# Stepwise mutation of a minibinder against an EVE domain-containing protein

A loop tryptophan, followed in sequence by a lysine and an arginine, marks the site on the target, an EVE domain-containing protein from Chloroflexota. All structures and binding effects described here are computed, not measured.

Target sequence: MYPEDRVLVAIMNNPHDWEVVQTEGWYRIPVKKAPEDTPNIDYLAFYFTAKFGSDKWAIHYYASIEGHELLTRAELFPHQPNHPRSGNWYYKLMLGPLRHKLPPIVSKKWKRITFILSTGDRFENALEISDLFQCESPLGRQYVTLKEG

Starting minibinder, 67 residues: NDDQNYDEMTEEQWLGYKFMDKAMETYYKSGGDIEAVEAMKKEFKKKVADKVSDKKFNEWDAYAAKQ

Computed backbone of the complex, before any changes:
């Protein structure tokens, strides 16, 4: 992972979708909700939620994004042609081998996360969710506020 | 309730989660600049004014303040 690589953190909320990542090597994001730069993301990281037991509220795994396709739900799940969302569009993100983030990136406060866009250097060094954000000038902003001037 | 798939979120739930994401992002990227967060909240409110009530927006704002 290069320091300038773009890392997208996305929700993993159920064991079935996790099995798809592990065995088929892809992850879907609805186009209407996807970040604008989704085709240009280098890595996908998985934020585990409530159904993942001791692994919940944390990021344990990531993978390179090796390509993408624009598909309907009906094309992604051909055995569910009558699904209410069968005509909706998705990015299908094709993934390289899963890699283990050690130590994991944990969420201690903020459970409601849709997407986080981060960088390779921040992702590799992160211990908690707040570490994923590139702070422009934390001392400068607080310093200016305190001085009022 | 807080463990929603992207597909299963209503537009209101999605906008509320996006508000929370944006508040968190602004707070940490600015180094804790509360004025930057308040400016973000005002801009977000303008963008969603025709989709969500002021009461619902105030609920999002109150929830974000607890985080």
């Amino acid at each position: 992972m290069y320091p300038e690589d773009r890392v997208l953190v996305a929700i993993m909320n159920n064991p079935h979708d996790w099995e798809v990542v592990q065995t088929e090597g892809w992850y879907r994001i609805p186009v209407k909700k996807a970040p604008e730069d989704t085709p240009n993301i280098d890595y996908l990281a998985f934020y585990f939620t409530a159904k993942f037991g001791s692994d919940k509220w944390a990021i344990h795994y990531y993978a390179s994004i090796e390509g993408h396709e624009l598909l309907t739900r009906a094309e992604l799940f051909p055995h569910q042609p009558n699904h209410p969302r069968s005509g909706n569009w998705y990015y299908k993100l094709m993934l390289g081998p899963l890699r283990h983030k050690l130590p994991p990136i944990v969420s201690k406060k903020w459970k409601r996360i849709t997407f986080i866009l981060s960088t390779g250097d921040r992702f590799e060094n992160a211990l908690e969710i707040s570490d994923l954000f590139q702070c422009e000038s934390p001392l400068g902003r607080q310093y200016v506020t305190l001085k009022e001037g | 309730n807080d463990d929603q798939n992207y597909d299963e979120m209503t537009e209101e739930q999605w906008l509320g989660y996006k508000f929370m994401d944006k508040a968190m992002e602004t707070y940490y990227k600015s180094g804790g600049d509360i004025e930057a967060v308040e400016a973000m909240k005002k801009e977000f409110k303008k963008k969603v004014a025709d989709k969500v009530s002021d009461k619902k927006f105030n609920e999002w704002d109150a929830y974000a303040a607890k985080q």

Each step mutates the parent sequence, the best design so far, and is compared with it. Mutated residues belong to the binder, and their contact partners to the target.

## 1. p.Asp21Tyr

Asp21, in the binder's first helix, lies against Ile113 and hydrogen-bonds to the backbone and side chain of Thr114. With p.Asp21Tyr, predicted binding holds. The ring meets Trp110, Ile116 and Phe133, perhaps offsetting the lost hydrogen bonds with nonpolar contact. The parent sequence stays.

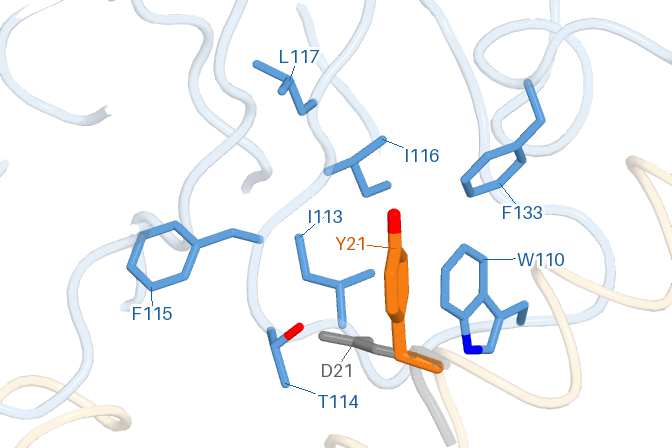
p.Asp21Tyr, old side chain gray and new orange, with target residues including Trp110, Thr114 and Phe133 in blue. Dashes in these pictures mark polar contacts in a single prediction; only those that persist from model to model count as bonds in the text.

## 2. p.Glu25Asn

Glu25, one helical turn along, rests on Phe133. Engineered into the parent sequence, p.Glu25Asn is predicted to preserve binding. Asparagine keeps the contact, suggesting that the negative charge is dispensable. The mutation is not retained.

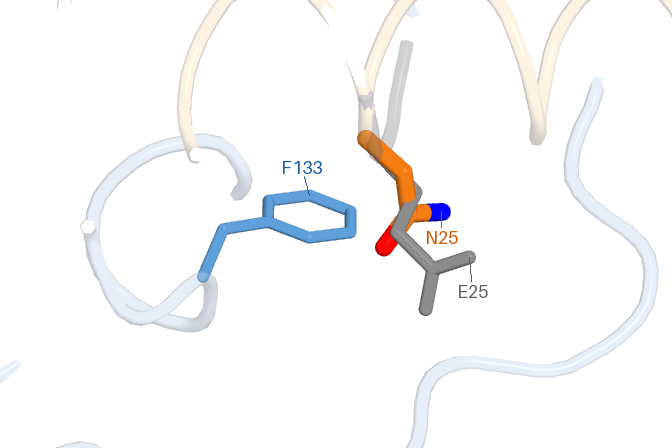
p.Glu25Asn beside target Phe133.

## 3. p.Asp3Glu

Asp3, in the binder's N-terminal loop, only grazes Asn13, Thr49, Ala50 and Lys51. p.Asp3Glu leaves modelled binding essentially unchanged and is set aside. Glutamate forms a salt bridge with Arg85 and hydrogen bonds with His83 and Asn13, possibly too exposed to water to add much.

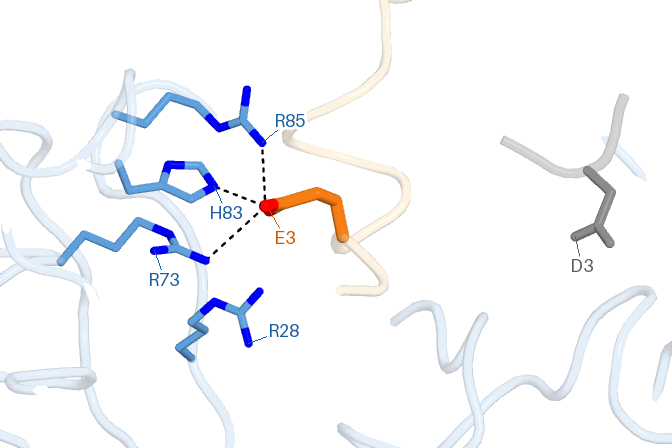
p.Asp3Glu near target His83 and Arg85, with the old binder overlaid on the new pose.

## 4. p.Asn5Lys

Asn5, in the same loop, hydrogen-bonds to Asn13. For the p.Asn5Lys variant, predicted binding strength grows. Lysine lies along Ile11 and Asn13 and bonds to the latter through its backbone, while binder Met24 reaches Ile116. The added packing may explain the gain, and the mutation is kept.

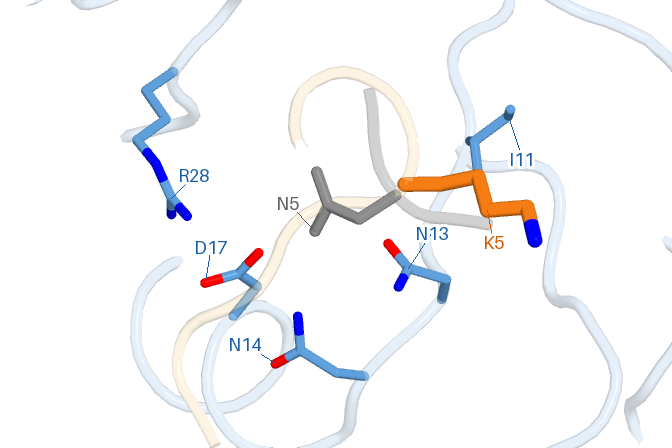
p.Asn5Lys with target Ile11, Asn13 and Asn14.

## 5. p.Tyr63Asp

Tyr63, in the binder's third helix, leans on Arg112. When p.Tyr63Asp is introduced, computed binding holds. A salt bridge to that arginine replaces the ring contact and binder Met24 leaves Ile116, apparently an even exchange. The parent sequence stands.

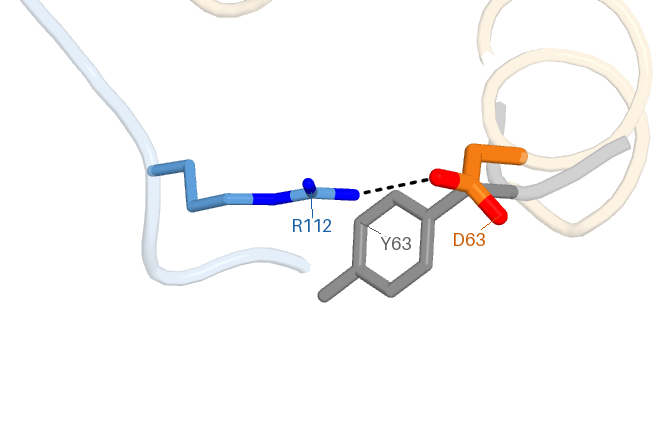
p.Tyr63Asp beside target Arg112.

## 6. p.Asp7Asn and p.Lys18Gly

Loop residue Asp7 contacts Arg85 and hydrogen-bonds to Tyr90, while Lys18 in the first helix just brushes Thr114. Built into the parent sequence, these mutations greatly loosen predicted binding and are discarded. No reliable pose emerges, so contacts cannot explain the result. Losing a negative charge near arginine could matter, as could glycine destabilizing the helix.

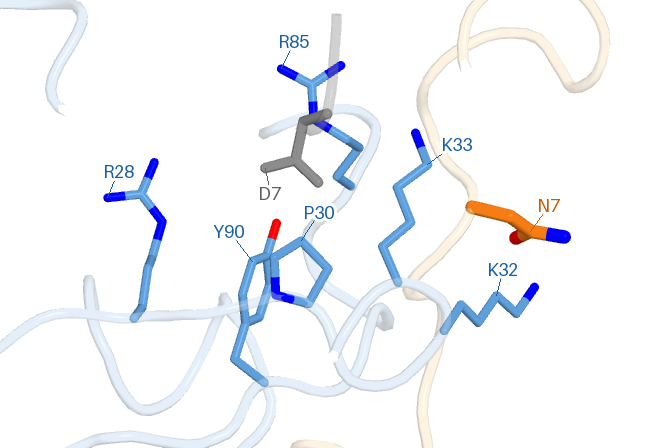
p.Asp7Asn overlaid on the earlier pose, with target Arg28, Arg85 and Tyr90.

## 7. p.Tyr6Leu and p.Met20Asn

Loop residue Tyr6 sits among Ile11, Pro30, Thr114 and Phe115, hydrogen-bonding to the Ile11 and Thr114 backbones. Met20, in the first helix, touches Trp110. Together, p.Tyr6Leu and p.Met20Asn greatly strengthen predicted binding and are carried forward.

The pose shifts. Leu6 settles against Pro30, Lys33 and Phe115, while Asn20 keeps the Trp110 contact and bonds to the Arg112 backbone. Binder Gln4 trades Arg28 for Asn13. The smaller leucine may let the loop seat better while asparagine secures the helix, but their contributions are not separated.

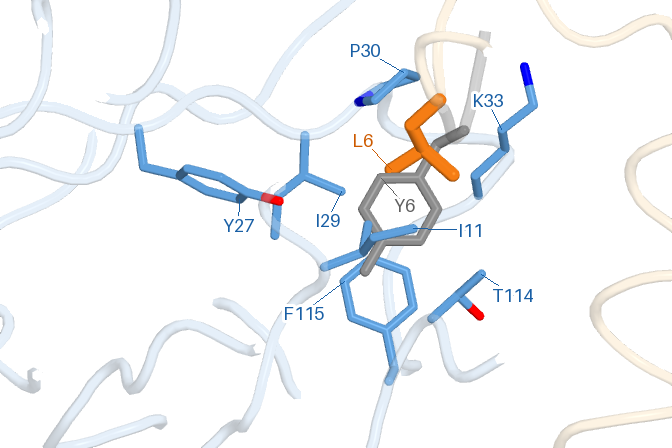
p.Tyr6Leu with target Pro30, Lys33 and Phe115.

## 8. p.Asp3Met

Asp3 now rests against Lys51. For the p.Asp3Met variant, computed binding strength grows, giving a new parent sequence. Methionine contacts Ile11 and Arg112, and its backbone bonds to Asn13. A flexible nonpolar chain plausibly suits this surface better than an acid; glutamate brings no gain in the earlier pose of step 3.

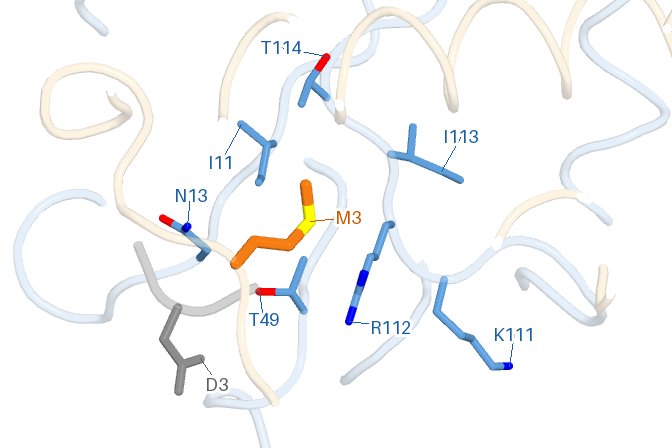
p.Asp3Met with target Ile11, Asn13 and Arg112.

## 9. p.Asp2Glu and p.Leu6Asp

In the N-terminal loop, Asp2 scarcely reaches Ala50, while Leu6 contacts Pro30, Lys33 and Phe115. With both mutations, predicted binding worsens sharply, and neither is kept. The pose moves: Glu2 finds no stable partner, Asp6 pairs with Arg85, and binder Met3 loses its contacts. Binder Asp7 also approaches the like-charged target Asp17. A charge at the nonpolar position 6 site probably displaces the loop, although that mutation is not tested alone.

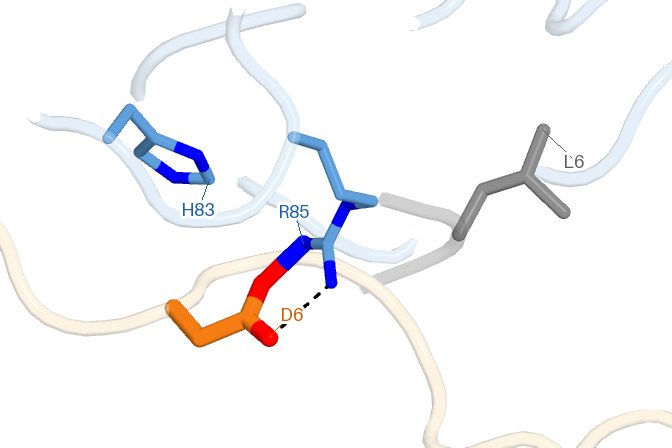
p.Leu6Asp near target His83 and Arg85, with the old binder overlaid on the new pose.

## 10. p.Lys5Tyr and p.Asp7Glu

Lys5 touches Asn14, while Asp7 forms a salt bridge with Arg28 and hydrogen bonds with Arg85 and Tyr90. Introduced into the parent sequence, the mutations preserve modelled binding and are not adopted. Tyr5 meets Asn13, Asn14 and Lys51, and Glu7 pairs with Arg28, Arg73 and Arg85. This basic patch seems to accept either acid, without an evident reward for extra salt bridges.

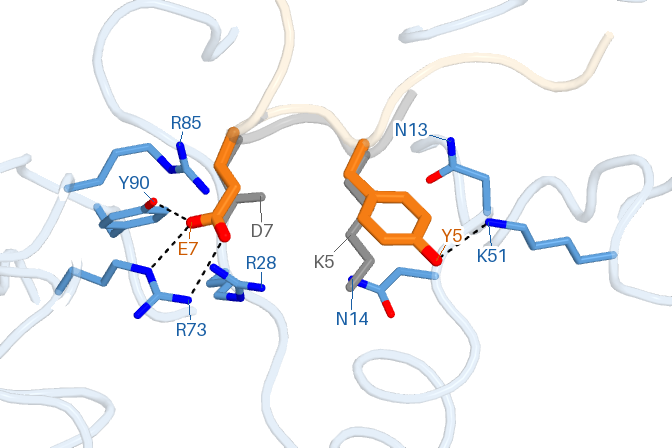
p.Lys5Tyr and p.Asp7Glu with target Asn14, Arg28, Lys51 and Arg85.

## 11. p.Leu6Tyr and p.Tyr28Phe

Leu6 lies against Pro30, Lys33 and Phe115, and Tyr28, late in the first helix, against Trp110, Ser130 and Phe133. p.Leu6Tyr with p.Tyr28Phe greatly weakens predicted binding, and both are dropped. Phe28 keeps the same partners. Tyr6 recovers its original hydrogen bonds, but binder Gln4, Lys5 and Met9 lose contacts. The larger ring may unsettle the loop, consistent with step 7, though the missing Tyr28 hydroxyl could also contribute.

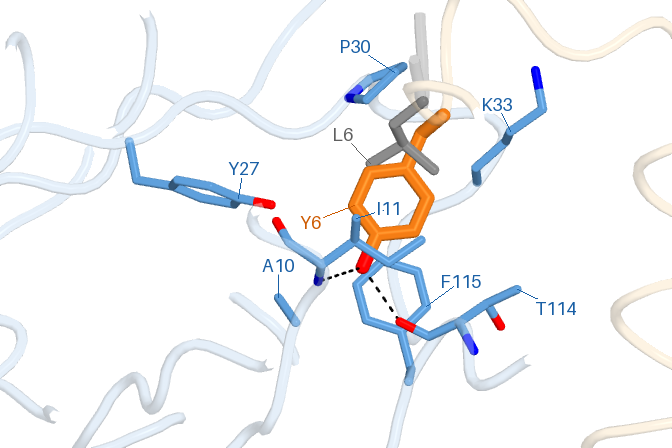
p.Leu6Tyr with target Ile11, Pro30, Thr114 and Phe115.

## 12. p.Glu25Ala and p.Tyr63Asn

Glu25 contacts Phe133, and Tyr63 contacts Arg112. For the double variant, expected binding strength persists, and the parent sequence remains. Alanine still reaches Phe133, whereas Asn63 has no lasting partner. Neither original side chain appears essential.

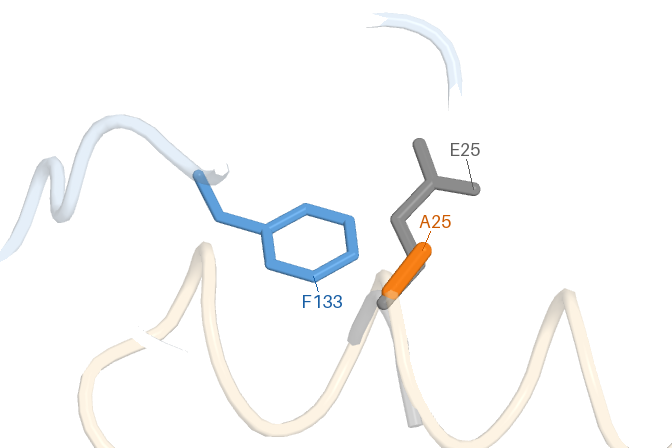
p.Glu25Ala beside target Phe133.

## 13. p.Trp14Phe and p.Asn20Met

In the first helix, Trp14 spans Lys33, Thr114 and Phe115, while Asn20 touches Trp110 and bonds to the Arg112 backbone. With this pair of mutations, computed binding worsens, so neither is retained. Phe14 reaches only Lys33, and Met20 merely skims Trp110 and Arg112. Reduced aromatic coverage, the lost hydrogen bond or both may be responsible.

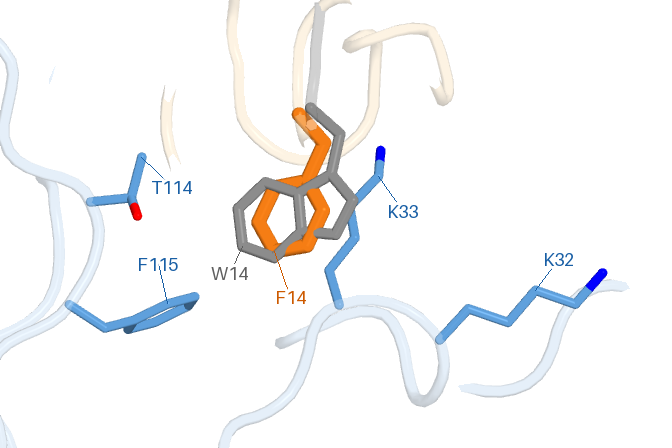
p.Trp14Phe with target Lys33, Thr114 and Phe115.

## 14. p.Asp2Phe and p.Ala64Val

Asp2 makes only glancing contact with Ala50, and Ala64 in the third helix meets Trp110. Engineered into the parent sequence, the mutations are predicted to preserve binding and are not carried forward. Val64 stays on Trp110, while Phe2 spreads over Ile11, Thr49 and Arg112 through Thr114. The contacts do not explain why this extra packing brings no gain.

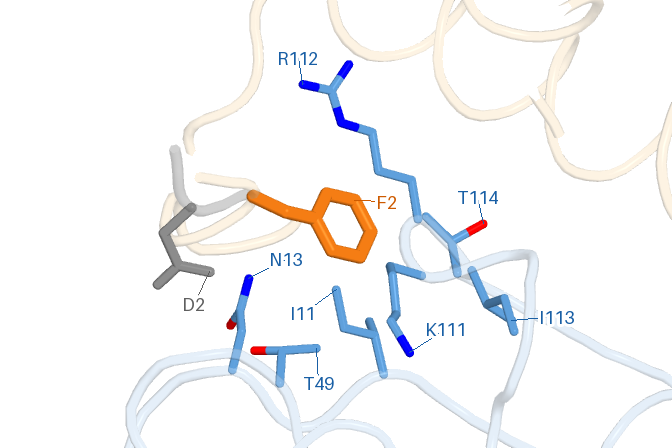
p.Asp2Phe with target Ile11, Thr49 and Arg112.

## 15. p.Glu25Arg

Glu25 still rests on Phe133. p.Glu25Arg greatly weakens modelled binding and is rejected. Arginine keeps that contact, though binder Met9 loses its backbone bond to Lys33. Since asparagine and alanine are tolerated, removing the acid is an unlikely cause. Arginine's bulk or positive charge may be unfavorable, but the contacts show no clear reason.

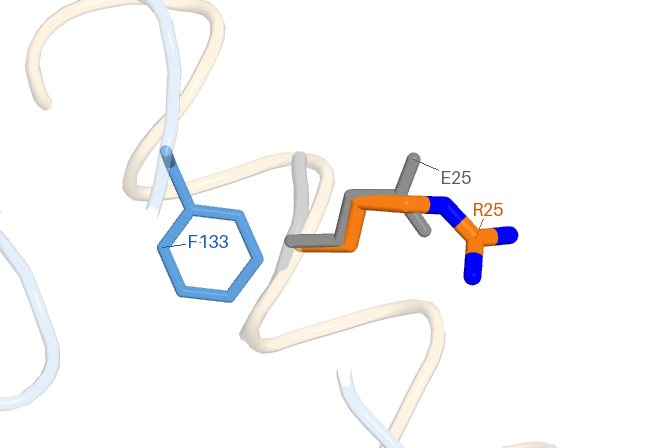
p.Glu25Arg beside target Phe133.

## 16. p.Lys42Ala

Lys42, in the second helix, has no persistent contact with the target. For the p.Lys42Ala variant, predicted binding strength is about the same. Alanine also lacks a partner, as fits a position outside the interface. The parent sequence stays.

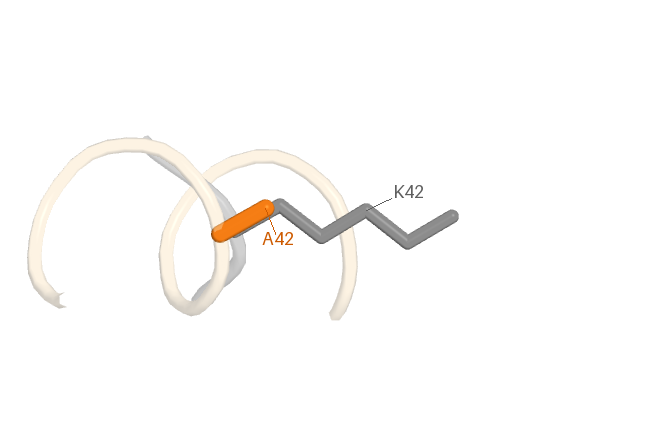
p.Lys42Ala, with no target residue near enough to draw.

## 17. p.Ala64Leu and p.Lys66Thr

In the third helix, Ala64 touches Trp110 and Lys66 has no regular partner. With both mutations, predicted binding improves, and they are kept. Leu64 lies against Trp110, while Thr66 remains unengaged. Binder Tyr28 gains a hydrogen bond to Trp110, and both it and binder Tyr27 reach Tyr143. Leucine may fill the space around the tryptophan better, although an indirect effect of Thr66 cannot be excluded.

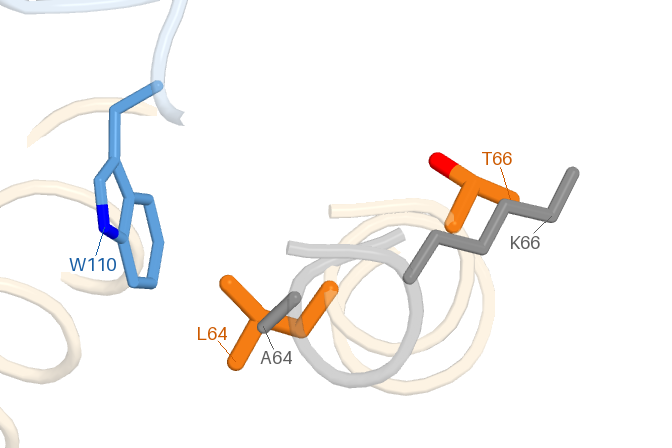
p.Ala64Leu and p.Lys66Thr with target Trp110.

## What the predictions favor

The best design carries p.Asp3Met, p.Asn5Lys, p.Tyr6Leu, p.Met20Asn, p.Ala64Leu and p.Lys66Thr. It has a confidently modelled interface and is predicted to bind far better than the starting design.

Final sequence: NDMQKLDEMTEEQWLGYKFNDKAMETYYKSGGDIEAVEAMKKEFKKKVADKVSDKKFNEWDAYLATQ

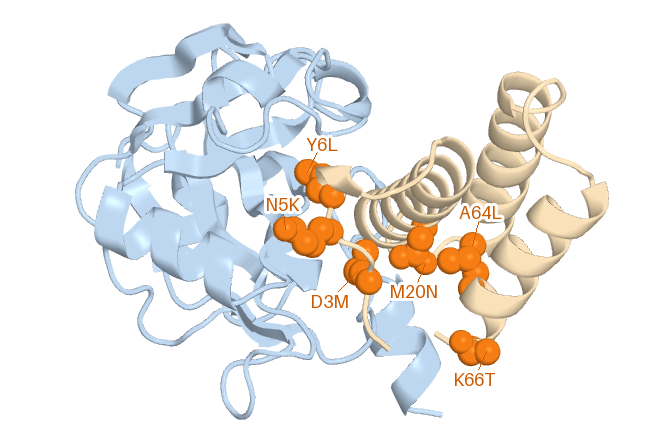
The final complex, target pale blue and binder pale orange, with side chains that differ from the start as orange spheres.

In the binder's N-terminal loop, the predictions favor methionine at position 3 against target Ile11 and Arg112, lysine over asparagine at 5, and leucine at 6 against Pro30 and Phe115. An acid at 7 suits target Arg28 and Tyr90, while the loop's backbone bonds to Asn13 and Lys33.

Along the helices, they favor tryptophan at 14 and short polar side chains at 20 and 21 that bond to the target backbone between Arg112 and Phe115, although 21 also accepts tyrosine. Binder Met24, Tyr28 and Leu64 supply nonpolar surface around target Trp110, with the first two also covering Phe133. Positions 2, 42 and 63 appear tolerant of change.

The predictions disfavor arginine at 25. On the less certain evidence of paired mutations, they also disfavor aspartate or tyrosine at 6, losing the acid at 7 alongside glycine at 18, and a smaller ring at 14 alongside methionine at 20.